Designing a nanobody against a Polypedilum vanderplanki C-type lectin

The nanobody covers a surface of this C-type lectin built mostly from loops, with a little helix and strand, where acidic side chains lie among tryptophans and other nonpolar residues. All structures and binding changes here are computed predictions, not laboratory measurements.

Target sequence: MMRALRIFLCLTFVILINDSFEADTSMCYGKYPIYNAAGKLIKRVCLISGSDSYTYDGAEKYCRIYGMQPLVIQNANAAKVMLQILAEVVNQLWPECTMINWPELCNVGINGRKSSNNQWYTYTHEVLPLYANFTWIEGIPLGNCLTLKVLNGNLAVKPYPCEWEIARFCEYDVA

Starting nanobody: EVQLVESGGGVVQPGGSLRLSCVASRITVSTRRMAWYRQTPGNQRDWLATISPAGSTYYADSVKGRFTVSRDNAKNTVYLQMNSLRPEDTALYYCRDTFGLYWGQGTLVTVSS

Structure prediction before any mutation:
């Protein structure tokens, strides 16, 4: 209902189904639900990991091509859910990350780039509506693109090199 | 599609050395977390070593001091130098683009007298 109508000149009836176009989740390694406080499913999170470049800019394009967008974590509830999701991802895909403290590794990319004015923005150039009470990890590696990491059982954010190719989260609306 | 091609495996006596290579295509090793794993029949793959984009290296306790991971960015290649090899190092060795979840086909290392 809230998506813009798109018209496409094709041999099919695609012209009439703008808001019925669902995210193509075939490339998601994992798909994870996010519920609001009332228990209603409001979004799903897709872990992308594949053949395409997963730099910050590459992830924006990749998410968009599949009808998704880079993940934004706006509040405490979403942060709590994402802690559970990221812990599961690390256990399943990168179990070495739970066995050894790796200060430079085991980060997953999300929406957020720091500009020259030291303000964080979404890839669409809006001020990033990031959950205010994240723990921030400082130091090496330096960078201007936001990532998530589990630190001491809690979800933390880390500025990271934008050109490093890492796994990243997209999000998509419930159809 | 991404390809990781391991080579350099073979038969070597205990105490010997081998250098494994992993040539990557369609990804750039200098911007990715690259790792080496090994597997014996009937077992899960064991992590051995990782090199980060920054060039930092990390090792499992079982190989620390004996194995060295490195890379040559111009050749888009990751290496595993294996020294002081033991019979228990006999395995199929895999290169992995860890975040992209890509594996190579593996190269067999046999340590026997």
């Amino acid at each position: 209902m809230m998506r813009a109508l798109r018209i496409f000149l094709c041999l099919t009836f695609v012209i009439l189904i703008n808001d019925s176009f669902e995210a193509d989740t075939s490339m998601c390694y994992g798909k994870y639900p996010i519920y609001n406080a009332a228990g209603k499913l409001i979004k799903r999170v897709c872990l992308i990991s594949g053949s395409d470049s997963y730099t910050y800019d590459g992830a924006e394009k990749y998410c968009r091509i599949y009808g998704m967008q880079p993940l934004v974590i706006q509040n405490a509830n979403a942060a709590k859910v994402m802690l559970q999701i990221l812990a599961e991802v690390v256990n399943q895909l990168w179990p070495e990350c739970t066995m050894i403290n790796w200060p430079e590794l085991c980060n997953v990319g999300i929406n957020g780039r720091k500009s020259s004015n030291n303000q964080w923005y979404t890839y669409t150039h809006e001020v990033l509506p990031l959950y205010a009470n994240f723990t921030w990890i400082e130091g090496i590696p330096l960078g201007n693109c936001l990532t998530l990491k589990v630190l001491n059982g809690n979800l933390a954010v880390k500025p990271y090199p934008c050109e490093w190719e890492i796994a990243r989260f997209c999000e998509y609306d419930v159809a | 599609e991404v390809q990781l091609v391991e080579s350099g495996g073979g038969v070597v006596q205990p105490g010997g050395s081998l250098r494994l290579s992993c040539v990557a295509s369609r990804i750039t090793v200098s911007t990715r977390r690259m790792a080496w794993y090994r597997q014996t029949p009937g077992n899960q793959r064991d992590w051995l070593a990782t090199i980060s984009p920054a060039g930092s290296t990390y090792y499992a306790d079982s190989v620390k001091g004996r194995f060295t991971v490195s890379r040559d960015n111009a050749k888009n290649t990751v290496y595993l130098q294996m020294n002081s090899l033991r019979p228990e190092d006999t395995a199929l060795y895999y290169c992995r683009d860890t975040f992209g979840l890509y594996w190579g086909q593996g190269t067999l290392v046999t340590v026997s007298s």

Numbering is sequential along each chain rather than by an antibody scheme. Every substitution is made in the binder, on the running best, which at first is the starting nanobody.

Problem, round 1. Is the R33N, F99D variant predicted to bind better than, worse than or the same as the running best?

Solution. Much worse, with no reliable placement on the target. Binder R33 in CDR1 packs against target L105, while binder F99 in CDR3 lies against target C106, I166 and A167. A charge probably suits that nonpolar patch poorly, though either substitution could be responsible.

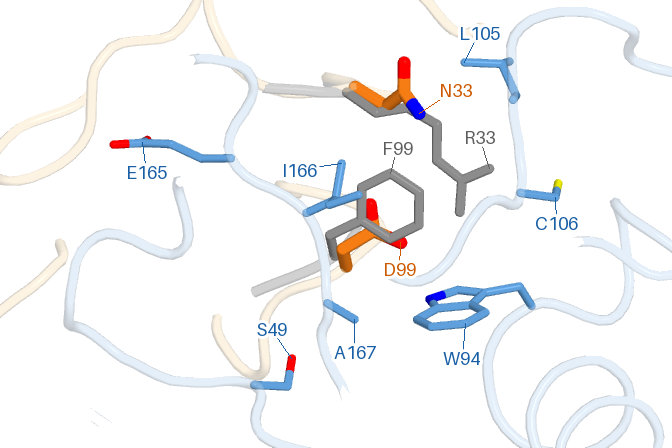
R33N and F99D laid onto the earlier pose near target L105, C106 and I166, with old side chains gray, new ones orange and target residues blue. Each close-up shows one of several predicted models, with close polar atoms joined by dashes; the text goes by what most predictions agree on, which may be fewer bonds.

Problem, round 2. Is Y58T, F99K expected to be worse at binding than the running best?

Solution. Yes, far worse, and again the pose is uncertain. Binder Y58 in CDR2 covers target W102 and L105 and hydrogen-bonds to target E104. Two aromatic rings go at once, so lost nonpolar packing is a plausible cause.

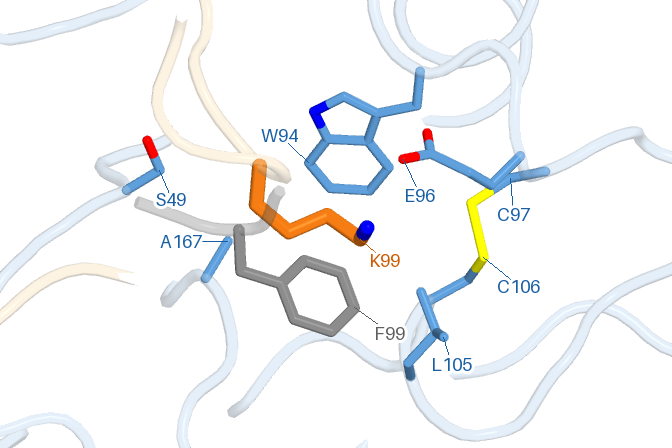
F99K near target W94, C106 and A167.

Problem, round 3. What is the expected affinity change for T28E, R33Q?

Solution. A large increase, making this the running best. Both substitutions are in CDR1, where position 28 only grazes target E165 before and after. Binder Q33 keeps the packing on target L105 and adds hydrogen bonds to target E96 and the C106 backbone. That makes its amide the likelier contributor, although neither substitution is tested alone.

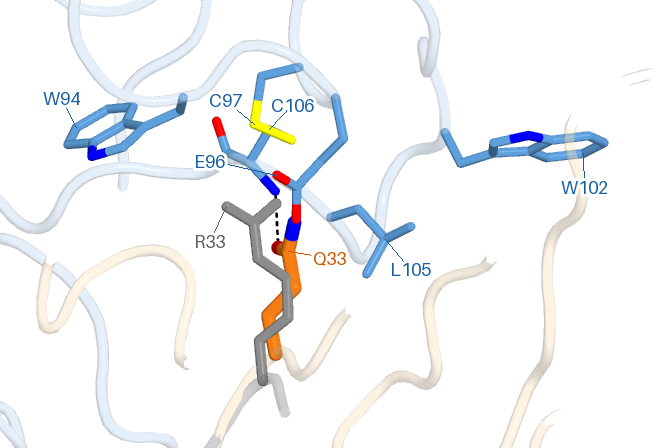
R33Q with target E96, L105 and C106.

Problem, round 4. Is T50Y, T98G predicted to outperform the running best?

Solution. No, it underperforms badly. In CDR2, Y50 reaches beyond target L105 to W102 and E96. In CDR3, however, glycine gives up the threonine's packing on target W94 and its hydrogen bond to target E96. Binder Q33 also loses both hydrogen bonds, suggesting that the new contacts come at the expense of established ones.

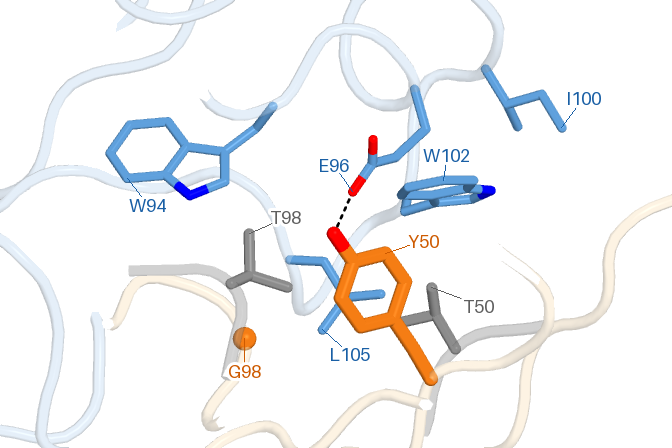
T50Y and T98G with target W94, E96, W102 and L105.

Problem, round 5. Compared with the running best, does G100D improve predicted binding?

Solution. No, it declines sharply, leaving no dependable pose. Binder G100 in CDR3 only brushes target S49 and G50. Aspartate may be unwelcome beside a loop that already carries the acidic target D52.

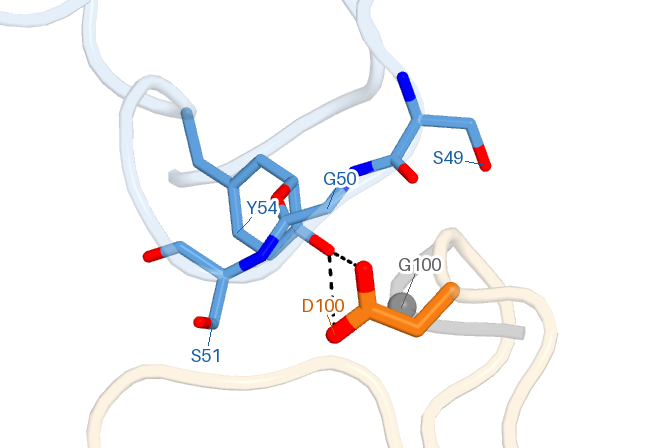
G100D beside target S49, G50 and S51.

Problem, round 6. Is Y58F modelled as a better, worse or equal binder?

Solution. Better, and it is carried forward. Removing the hydroxyl from this CDR2 ring costs the hydrogen bond to target E104 but preserves packing on target W102 and L105. Binder T50 and S52 gain packing on target I100 and L105, respectively. The ring appears to matter more than the hydroxyl.

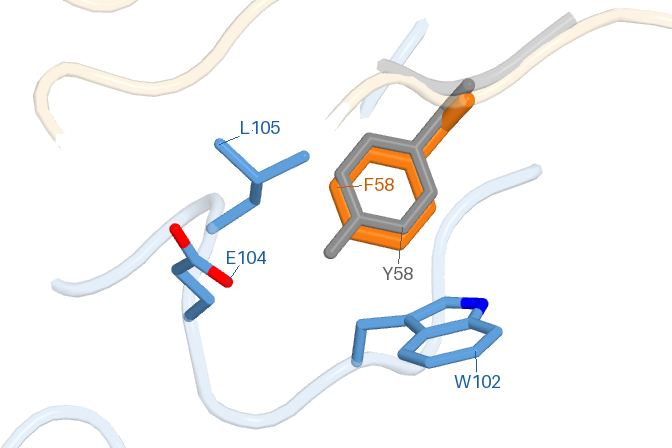
Y58F with target W102, E104 and L105.

Problem, round 7. Is R32K, L101V predicted to bind worse than the running best?

Solution. Yes, much worse. In CDR1, lysine still touches target E165 but lacks the arginine's salt bridge. In CDR3, the shorter valine keeps target Y29 while losing S49 and L93. Either loss could matter.

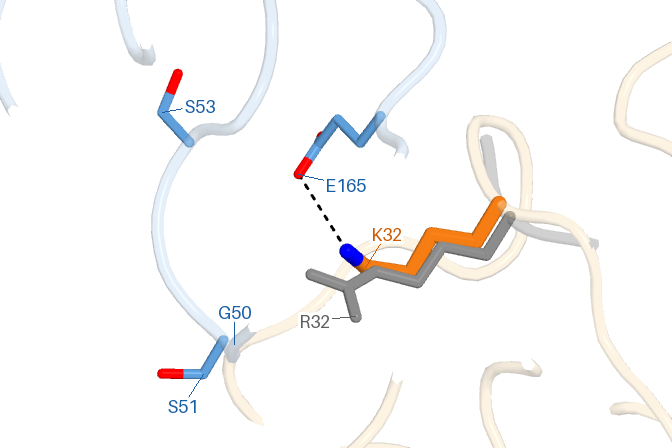
R32K near target S53 and E165.

Problem, round 8. What affinity change is expected from R32K alone?

Solution. A decrease. Here lysine retains both the packing and the salt bridge with target E165, so the contacts do not explain the result. The drop is smaller than in round 7, suggesting that L101V adds harm there.

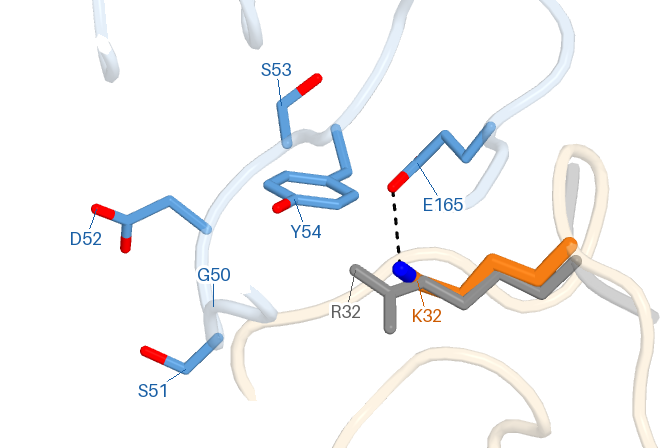
R32K with target D52, S53 and E165.

Problem, round 9. Does S52H, L101R outperform the running best in predicted binding?

Solution. No, it falls far short and cannot be placed with confidence. Binder S52 in CDR2 hydrogen-bonds to target E104, and binder L101 rests against target Y29, S49 and L93. Histidine may crowd the first site, and arginine may bring charge to a place that suits a hydrocarbon.

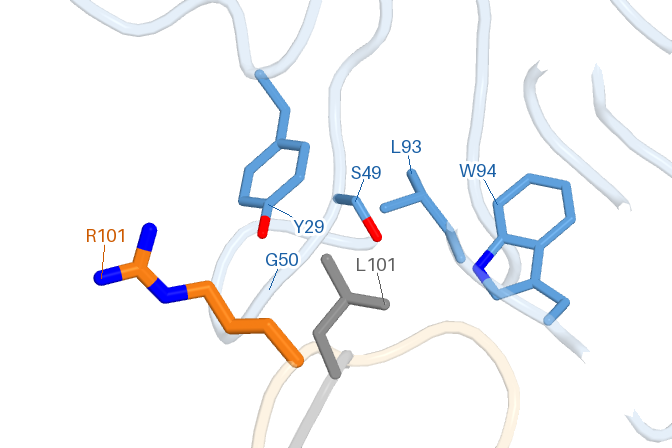
L101R laid onto the earlier pose near target Y29, S49 and L93.

Problem, round 10. Is binding expected to improve with S56N, F99M?

Solution. No, it declines steeply. In CDR2, asparagine preserves the serine's hydrogen bond to target E104. Methionine keeps only target W94, losing the phenylalanine's packing on target C106, I166 and A167 and its backbone hydrogen bonds to target S49 and G50. This suggests that nonpolar character alone is insufficient at binder position 99.

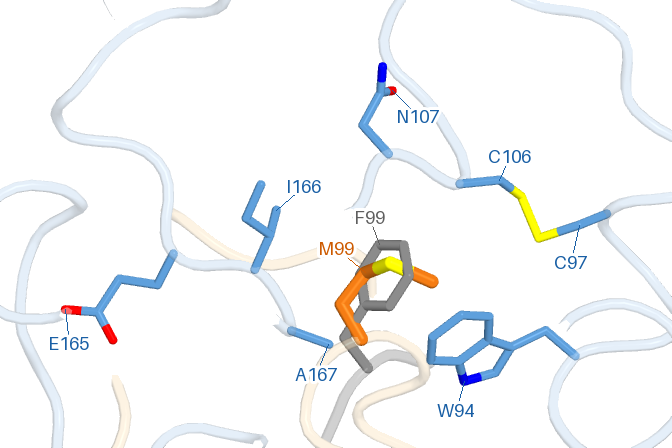
F99M with target W94, C106, I166 and A167.

Problem, round 11. Is T31V, G100I predicted to bind better, worse or the same?

Solution. Better, so both substitutions join the running best. In CDR1, valine gives up the threonine's side-chain hydrogen bond to target E165, keeps the backbone one and adds packing on target W164. In CDR3, isoleucine reaches target S51 and D52, while binder D97 and L101 gain hydrogen bonds to the same target loop. The added contact seems to outweigh losses around target E96, but the credit cannot be divided.

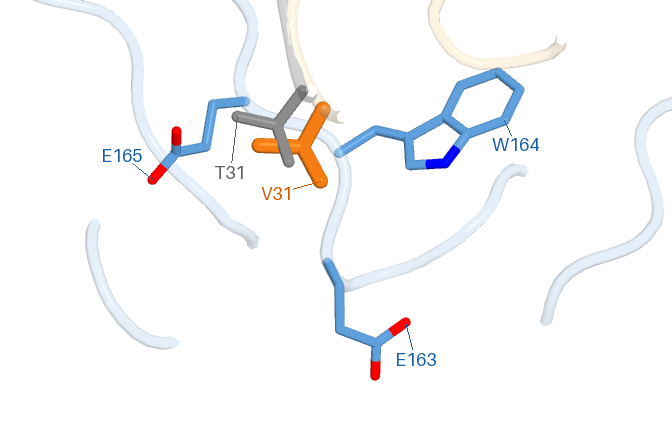
T31V with target W164 and E165.

Problem, round 12. Is S52E expected to be a worse binder than the running best?

Solution. Yes, far worse. The serine's hydrogen bond to target E104 and its packing on target L105 give way to glancing contacts, and binder S56 also loses its bond to target E104. A longer, acidic side chain probably fits poorly beside another glutamate.

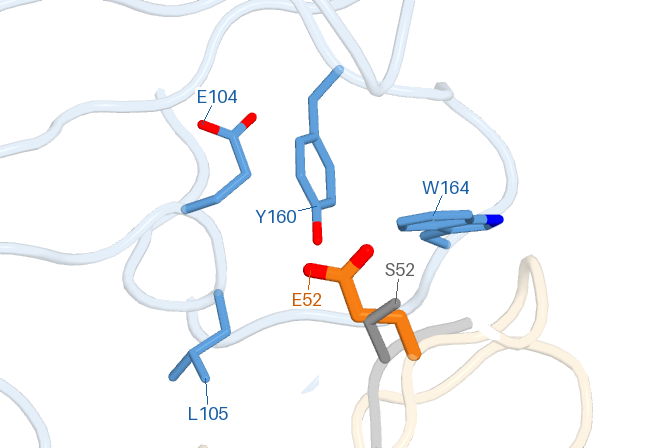
S52E near target E104, L105, Y160 and W164.

Problem, round 13. What is the predicted affinity change for Q33V, I100N?

Solution. A large decrease. Valine cannot make the glutamine's side-chain hydrogen bond to the target C106 backbone, and it only skims target L105. Asparagine loses the isoleucine's packing on target S51 and D52. Both CDR1 and CDR3 thus lose contact, and either may account for the drop.

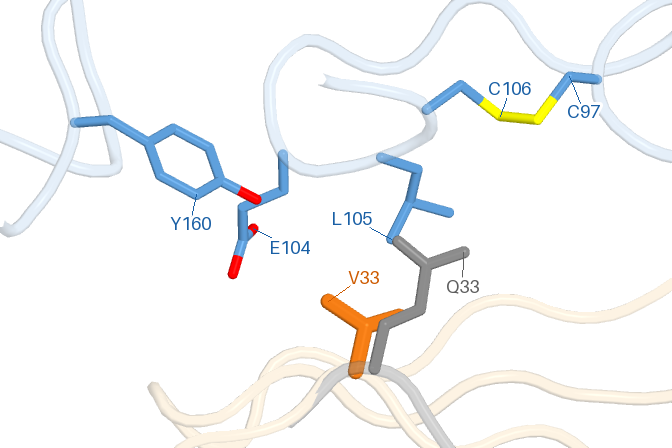
Q33V near target E104, L105 and C106.

Problem, round 14. Is V31R, R32N modelled to outperform the running best?

Solution. No, it underperforms by a wide margin. R31 keeps the backbone hydrogen bond to target E165 but loses target W164. N32 hydrogen-bonds to target E165, yet forfeits the salt bridges that arginine now makes to target D52 and E165. Moving the positive charge one place along CDR1 apparently does not replace them.

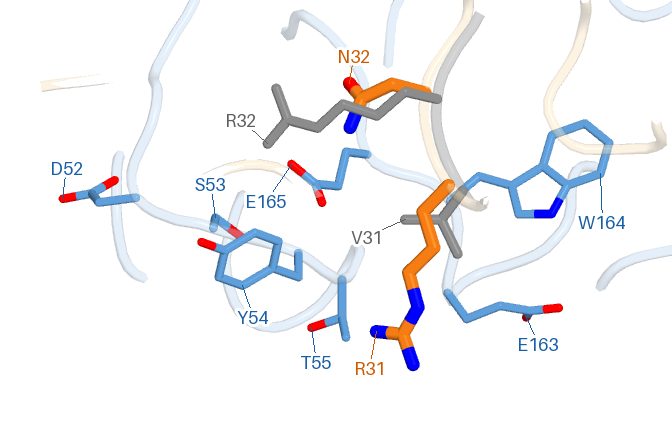
V31R and R32N with target D52, S53, W164 and E165.

Problem, round 15. Does F99W improve predicted binding over the running best?

Solution. No, the two are on a par, and F99 stays. Tryptophan keeps the packing on target W94, C106, I166 and A167 and extends to target N107 and V108. The site seems to accept a larger ring without rewarding it.

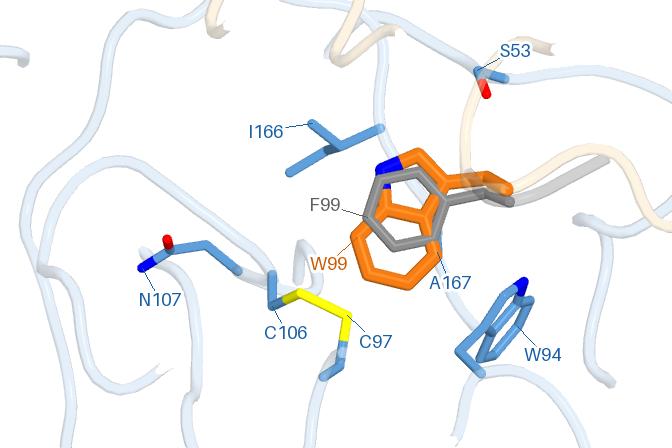
F99W with target W94, C106, N107, I166 and A167.

Problem, round 16. Is P53V, S56W expected to bind better, worse or the same?

Solution. Worse. Both substitutions are in CDR2. Valine touches target W164 as proline does, but binder V31 and A54 lose their contact with it. Tryptophan trades the serine's hydrogen bond to target E104 for packing on target W102, which may be a poor exchange.

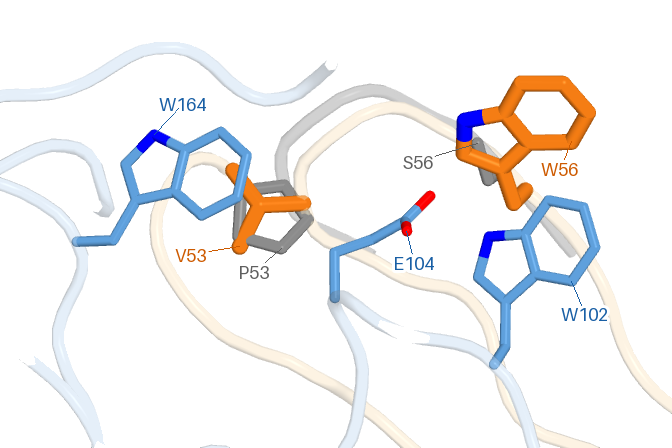
P53V and S56W with target W102, E104 and W164.

The best design overall comes from round 11 and carries T28E, T31V, R33Q, Y58F and G100I. It is predicted to bind far better than the starting nanobody, with a confidently modelled interface.

Final nanobody: EVQLVESGGGVVQPGGSLRLSCVASRIEVSVRQMAWYRQTPGNQRDWLATISPAGSTFYADSVKGRFTVSRDNAKNTVYLQMNSLRPEDTALYYCRDTFILYWGQGTLVTVSS

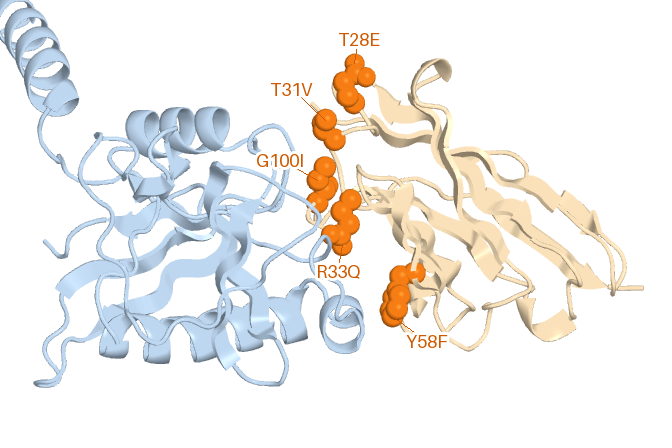
The final complex, with the target pale blue, the binder pale orange and the side chains that differ from the start as orange spheres.

For this target, the predictions favor an aromatic ring at binder position 99, against target W94, C106, I166 and A167, and phenylalanine at binder 58, against target I100 and W102. They favor nonpolar side chains at binder 31, 100 and 101, covering target W164, the S51 and D52 loop, and Y29 and L93, respectively. The preferred polar partners are binder R32 for target D52 and E165, binder Q33 for the target C106 backbone, and small serines at binder 52 and 56 for target E104. Binder framework residues Y37 and W47 stay in contact with target E96.

The clearest things to avoid, each tested alone, are acidic side chains at binder 52 or 100 and lysine at binder 32. Paired substitutions also argue, less firmly, against losing the ring at binder 99, shortening or charging binder 101, and adding bulk at binder 50, 52 or 56.